# Varying a minibinder against a betaproteobacterial helix-turn-helix domain

The binder covers a patch of helices and loops on a helix-turn-helix domain from Betaproteobacteria. Much of the patch is nonpolar, with proline, alanine, phenylalanine, leucine and isoleucine side chains, while histidines, a tryptophan, charged residues and loop backbone offer polar partners.

The target sequence is: MKSRQADTQRRCSPAPADIRAGRERAGLNQIEAAGLLHVDMRLWQKWELGEREMHPAFWELFCIKTGAEK

The starting design, a 92-residue minibinder, is: SKNERMLKKVLREFEEKMKDDPDASKFAKEILKEGEKGIGKLLIKILEFLLERVEDPKKRRLIRLAINAFEEYPDDDEEYAFEVVIAIIRYL

Computed backbone of the complex, before any changes:
Amino acid sequence: MKSRQADTQRRCSPAPADIRAGRERAGLNQIEAAGLLHVDMRLWQKWELGEREMHPAFWELFCIKTGAEK
Amino acid sequence: SKNERMLKKVLREFEEKMKDDPDASKFAKEILKEGEKGIGKLLIKILEFLLERVEDPKKRRLIRLAINAFEEYPDDDEEYAFEVVIAIIRYL
Repeated sequence: MKSRQADTQRRCSPAPADIRAGRERAGLNQIEAAGLLHVDMRLWQKWELGEREMHPAFWELFCIKTGAEK
Repeated sequence: SKNERMLKKVLREFEEKMKDDPDASKFAKEILKEGEKGIGKLLIKILEFLLERVEDPKKRRLIRLAINAFEEYPDDDEEYAFEVVIAIIRYL
């Protein structure tokens, strides 16, 4: 069953501010948020600081696990 | 090598998730035998195998996002590429 929308063509990484907002909306600190993705908190911090681009699949998985996909 | 060790880790998670699929073990062995220069290409093949078997639309979208991102990014020696795929497999 294929998607009827072009949602699979949205491949932009989230902006650092959106990453932070998403974490805060979920009520998580950086250690907890990184734990959902099995990554080190320092990597999460680099994403929020804009020092490293967050892989879109990590973002999608985070949104799924925190119920933000609506 | 570090890449070989991480690839074996990915394939271990893959085989556990796909333990009921009759083709998964052979596929994993074929991935290990390939001497391809691009780790990203091997990870994409793994994700494509999963995509043909996963039916949940949310999970399918996640897999497609990962495939597209690996096609767009330089794939050699990307240190967390293996971690992305492992995290996806564990979620599936």

All structures and all changes in binding described here are computed predictions, and none has been checked by experiment.

The binder meets the target mainly through its fourth and fifth helices. Helix 4 lies against target residues including Ala57, Glu60 and Leu61, while helix 5 reaches the target's Arg52, His55, Phe58 and Ile64. Each candidate carries one or two mutations in the binder and is compared with the current lead, the best design so far.

1. Arginine 61 to histidine is combined with valine 84 to tryptophan, and the candidate is predicted to bind worse. In the starting design, binder Arg61 forms a salt bridge with target Glu60, and binder Val84 rests against the target's His55 and Phe58. The candidate cannot be placed reliably on the target. A lost charge pair or an oversized ring could be responsible, but the effects cannot be separated.

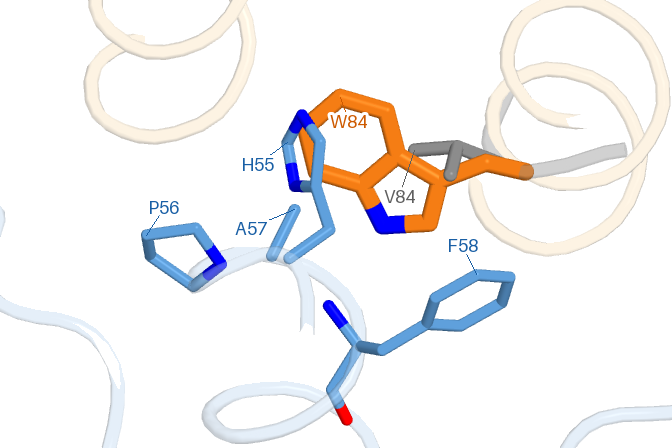
Valine 84 to tryptophan, laid onto the earlier design's pose, with the old side chain in gray, the new one in orange and target His55, Pro56, Ala57 and Phe58 in blue. The close-ups each come from a single predicted structure, whose polar contacts are dashed; a bond that most other predictions lack is treated as absent in the text.

2. Arginine 64 to asparagine leaves predicted binding about the same. Neither side chain keeps a steady hold on the target from this helix 4 position, which probably explains why the charge can go. The starting design remains the current lead.

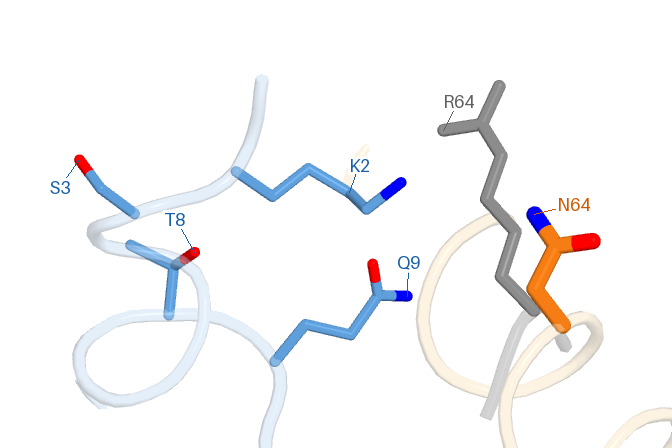
Arginine 64 to asparagine, with target Lys2, Ser3, Thr8 and Gln9.

3. Lysine 58 to asparagine, together with alanine 87 to histidine, is disfavored by the calculation. Binder Lys58, on helix 4, lies against target Ile64 and pairs with target Glu69. Binder Ala87, on helix 5, only grazes the target's Leu37, His38, Phe58 and Leu61. No trustworthy model of the new complex emerges, and this pair alone cannot show which mutation does the harm.

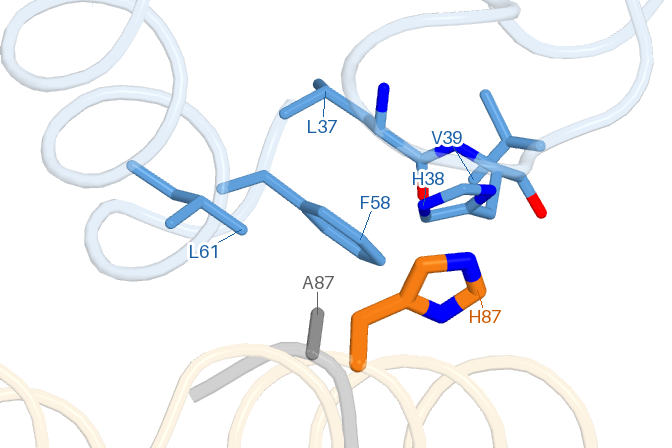
Alanine 87 to histidine, with target Leu37, His38, Val39, Phe58 and Leu61.

4. With alanine 87 to phenylalanine, the candidate is expected to be a weaker binder. Alanine's light contact with nonpolar target residues might suggest a cavity waiting to be filled, yet the candidate finds no convincing position on the target. A plausible reading is that the space admits a methyl group but not an aromatic ring.

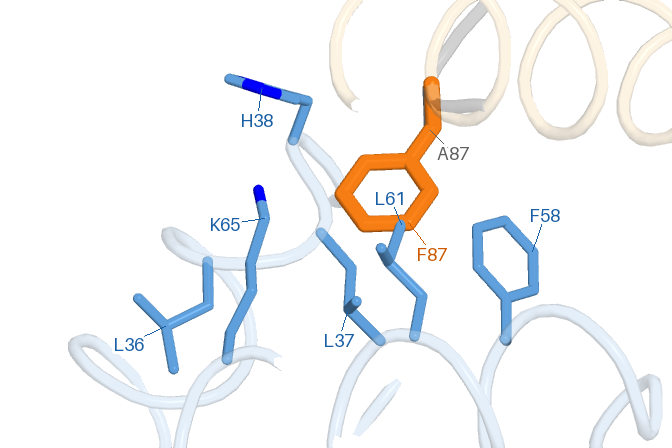
Alanine 87 to phenylalanine, laid onto the earlier design's pose, with target residues including Leu37, His38, Phe58 and Leu61.

5. Leucine 62 to alanine is inferior by the score. From helix 4, the leucine nestles against the target's Ala57, Glu60 and Leu61, and without it the binding arrangement becomes uncertain. Alanine is probably too short to cover this surface and shield it from water.

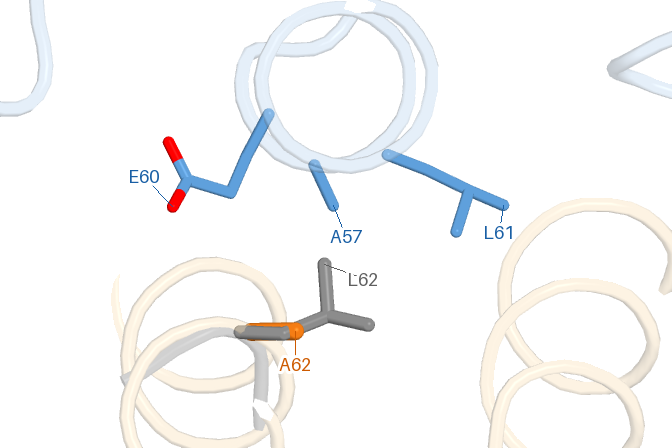
Leucine 62 to alanine, overlaid on the earlier design's pose, with target Ala57, Glu60 and Leu61.

6. The candidate carrying tyrosine 91 to lysine is predicted to bind worse. Near the end of binder helix 5, the tyrosine leans on target Leu61 and Ile64. The lysine's contacts cannot be modelled with confidence, but a flexible, charged chain is likely a poor substitute for a broad ring against these hydrocarbon side chains.

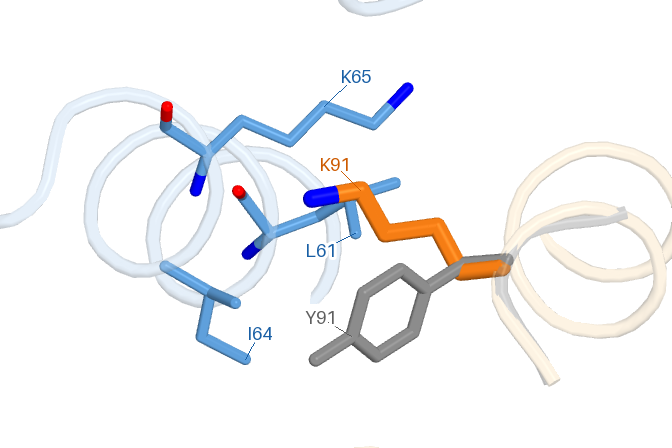
Tyrosine 91 to lysine, overlaid on the earlier design's pose, with target Leu61, Ile64 and Lys65.

7. Phenylalanine 70 to isoleucine makes no clear difference to the calculation. The helix 4 phenylalanine just brushes target His55, and isoleucine makes no lasting contact, while binder Leu65 picks up target Ala57. These small shifts appear to matter little, and the starting design stays in the lead.

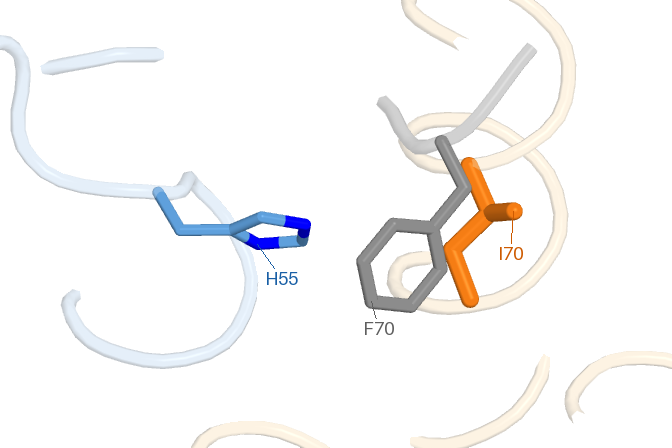
Phenylalanine 70 to isoleucine, with target His55.

8. On changing glutamate 83 to leucine, the modelled interface improves greatly. The glutamate, on helix 5, skims target Phe58, and the leucine lightly touches both Phe58 and Leu43 of the target. So modest a change in contacts does not explain the size of the gain. One possibility is that leucine avoids the cost of drawing a charged group out of water beside a nonpolar surface. This candidate becomes the current lead.

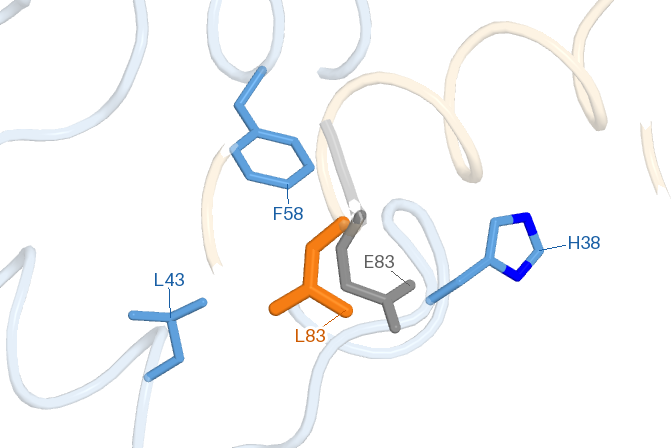
Glutamate 83 to leucine, with target His38, Leu43 and Phe58.

9. Tyrosine 73 to asparagine is neutral by the score and is not kept. This binder loop residue hydrogen-bonds to target Glu53 in the starting design, but in the current lead it has only glancing contact with the target's Arg10 and Glu53. Asparagine makes no steady contact, and there seems to be little left to lose.

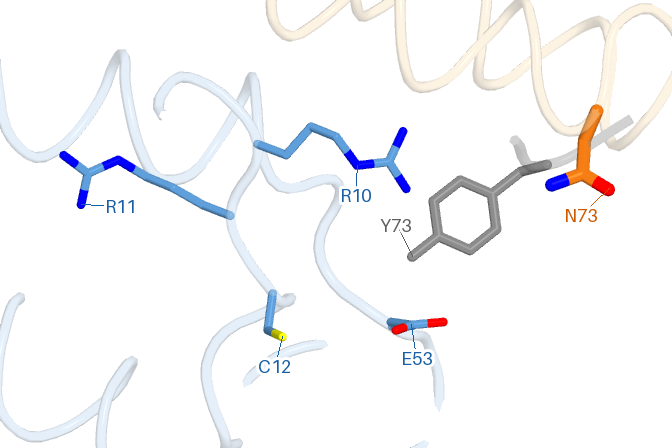
Tyrosine 73 to asparagine, with target Arg10, Arg11, Cys12 and Glu53.

10. Leucine 62 to tyrosine is strongly disfavored by the calculation. Tyrosine retains the leucine's partners, reaches target Ile64 and hydrogen-bonds to the backbone of target Ala57. Elsewhere, binder Tyr73 gains contact with target Pro56, and binder Arg90 bonds to target His38. However, binder Lys58 stops packing against target Glu69, and binder Tyr80 loses a hydrogen bond to target Trp47. The larger ring may shift the whole binder, so added contacts need not mean a better fit.

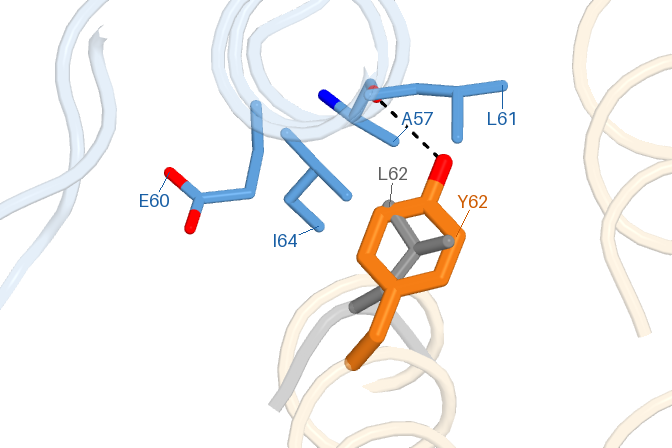
Leucine 62 to tyrosine, with target Ala57, Glu60, Leu61 and Ile64.

11. Alanine 87 to histidine now appears alone, and the modelled interface deteriorates sharply. In the current lead, the alanine sits against target Phe58. Histidine also reaches target Leu37 and His38 and bonds to the Leu37 backbone, but binder Tyr80 loses its bond to target Trp47, and binder Arg90 no longer rests on target His38. As with phenylalanine, a ring here seems to crowd the interface, which may also contribute to the result for candidate 3.

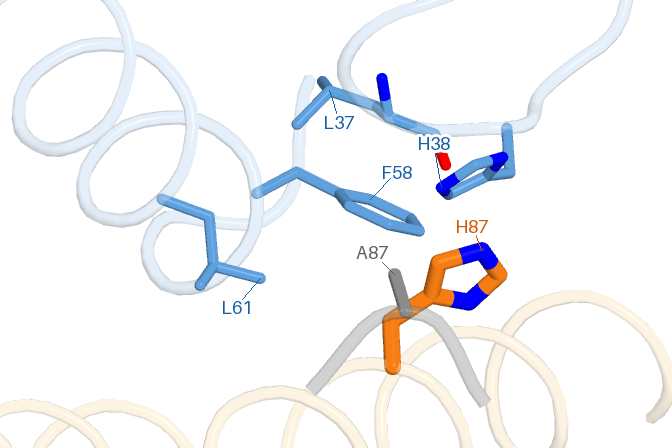
Alanine 87 to histidine, with target Leu37, His38, Phe58 and Leu61.

12. Leucine 65 to isoleucine comes with arginine 90 to lysine, and the candidate is predicted to bind better. On helix 4, isoleucine keeps the leucine's contacts with target Ala57 and Glu60 and adds the target's Arg11 and Pro56. On helix 5, lysine lies against target His38 as arginine does. Binder Tyr91 gains target Lys65, while binder Lys58 loses its packing and salt bridge with target Glu69. Branching closer to the backbone may suit position 65, though the pair does not isolate that effect. Both mutations enter the current lead.

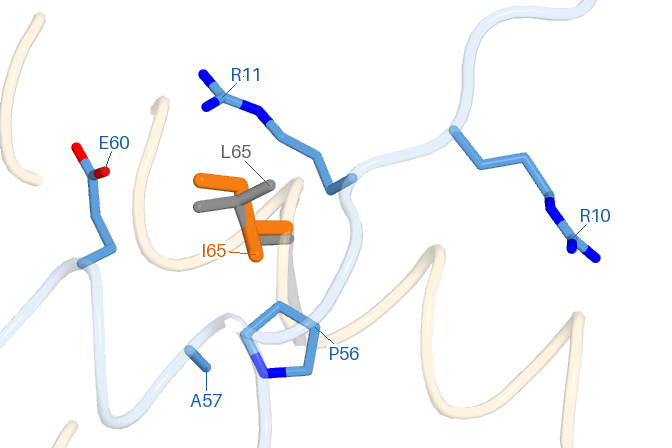
Leucine 65 to isoleucine, with target Arg10, Arg11, Pro56, Ala57 and Glu60.

13. Pairing lysine 58 to valine with tyrosine 73 to tryptophan leaves expected binding essentially unchanged. Valine settles against target Ile64, which the lysine only grazes. Tryptophan meets the target's Glu53, His55 and Pro56, whereas the tyrosine now has no steady partner, and binder Ala69 also gains target Pro56. The extra contacts bring no evident benefit, and neither mutation is carried forward.

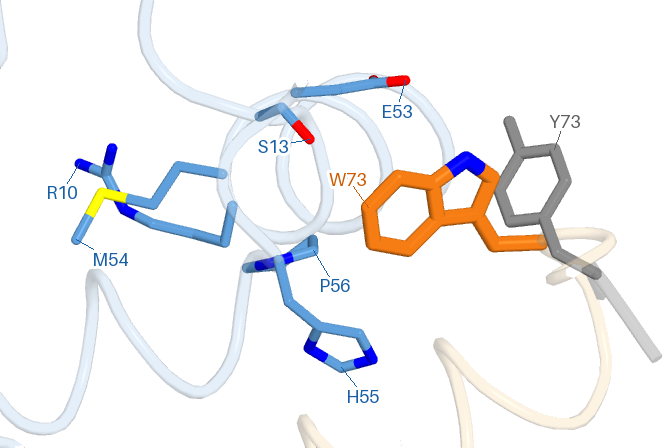
Tyrosine 73 to tryptophan, with target residues including Glu53, Met54, His55 and Pro56.

14. Tyrosine 73 to asparagine, made in the newer lead, is neither favored nor disfavored by the calculation. Neither residue holds on to the target, although binder Lys58 regains its salt bridge with target Glu69 and binder Ala69 touches target Pro56. This loop position appears to contribute little, and the tyrosine stays.

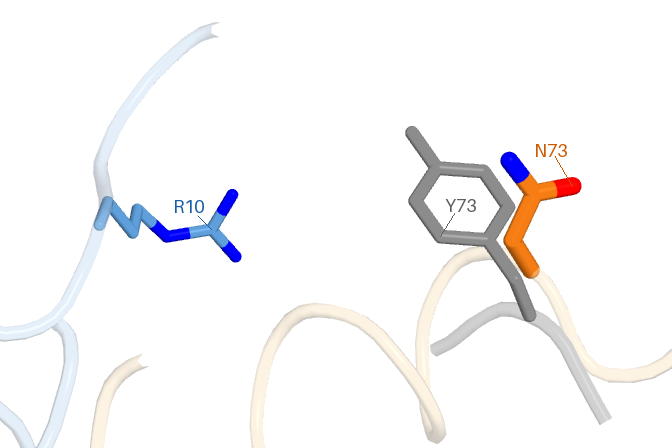
Tyrosine 73 to asparagine, with target Arg10.

15. Lysine 90 to arginine reverses half of candidate 12 and is about level with the current lead by the score. Arginine keeps the contact with target His38 and adds a hydrogen bond to it. Because the two residues perform alike, the earlier gain most likely belongs to binder Ile65. The lead keeps its lysine.

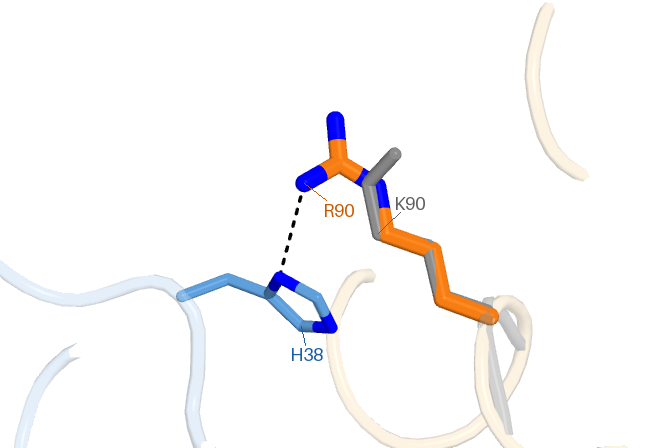
Lysine 90 to arginine, with target His38.

16. Tyrosine 80 to glutamine yields a candidate expected to be a stronger binder. From helix 5, the tyrosine hydrogen-bonds to target Trp47 and to the backbone of target Glu53 and His55. Glutamine preserves these bonds and the packing against the target's Trp47, His55 and Phe58, while giving up target Leu43 and Arg52. Binder Glu79 now forms a salt bridge with that arginine, binder Leu83 reaches target Val39 and binder Ala69 meets target Pro56, although binder Tyr91 loses target Lys65. The slimmer amide, both a donor and an acceptor, may satisfy the polar groups while letting its neighbors settle closer. This candidate becomes the current lead.

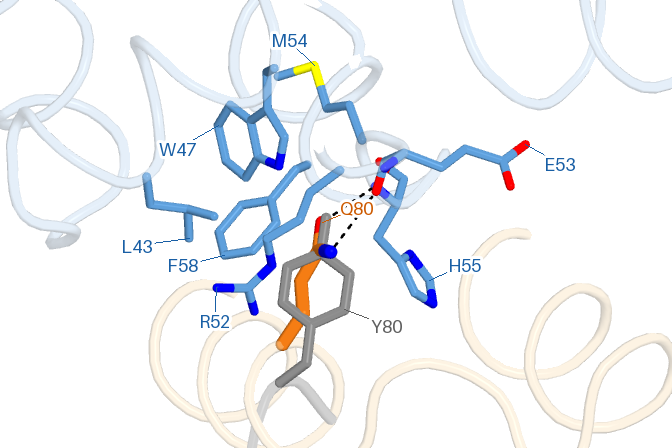
Tyrosine 80 to glutamine, with target residues including Trp47, Arg52, Glu53, His55 and Phe58.

17. With glutamate 36 to aspartate and alanine 69 to serine, predicted binding holds steady. Binder position 36, in a loop, has no lasting target contact with either residue. On helix 4, serine keeps the alanine's contact with target Pro56 and adds a hydrogen bond to target His55. That bond may merely replace one with water, and neither mutation is retained.

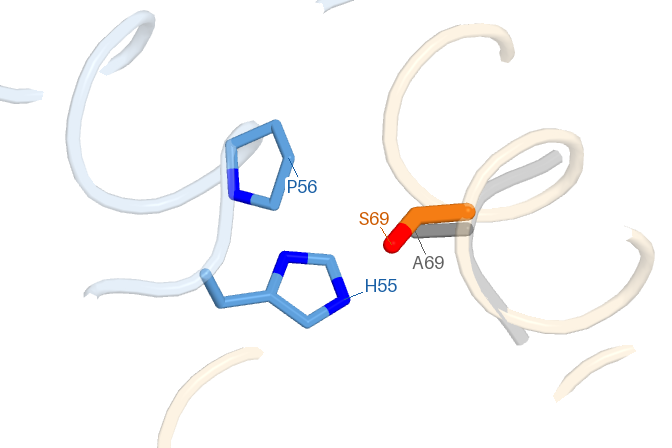
Alanine 69 to serine, with target His55 and Pro56.

18. Lysine 2 to arginine, combined with aspartate 23 to glutamate, gives a candidate comparable to the current lead by the score. These positions, on binder helices 1 and 2, do not engage the target before or after, and both keep their charge. The lead is unchanged.

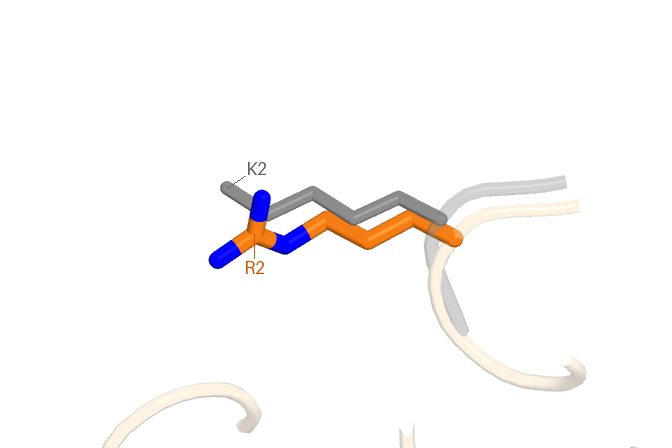
Lysine 2 to arginine, with no target residue near enough to be drawn.

The best design overall is candidate 16, which has a confidently modelled interface and is predicted to bind far better than the starting design. It carries leucine 65 to isoleucine, tyrosine 80 to glutamine, glutamate 83 to leucine and arginine 90 to lysine.

Its sequence is: SKNERMLKKVLREFEEKMKDDPDASKFAKEILKEGEKGIGKLLIKILEFLLERVEDPKKRRLIRIAINAFEEYPDDDEEQAFLVVIAIIKYL

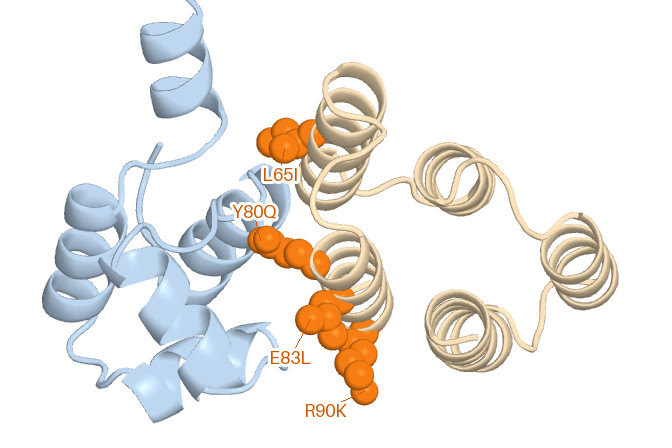
The whole final complex, with the target in pale blue, the binder in pale orange and the side chains that differ from the start as orange spheres.

On binder helix 4, the predictions favor medium-sized aliphatic side chains: Leu62 against target Ala57, Glu60 and Leu61, and Ile65 extending toward target Pro56. On helix 5, they favor nonpolar Leu83 over a negative charge beside target Phe58, with compact Val84 and small Ala87 nearby. Binder position 80 suits a glutamine that bonds to target Trp47 and the loop backbone, and position 91 suits a tyrosine ring over target Leu61 and Ile64. Salt bridges from binder Arg61 to target Glu60, and from binder Asp77 and Glu79 to target Arg52, complete the modelled interface, although none is tested alone.

The calculations tolerate the substitutions tried at binder positions 2, 23, 36, 64, 69, 70, 73 and 90, and extra contacts there bring no clear reward. They disfavor rings at position 87, either a much smaller or a bulkier residue at 62, lysine at 91, and histidine at 61 combined with tryptophan at 84. Against this target, the predictions favor side chains matched to the available space and its polarity over those that simply touch more of it.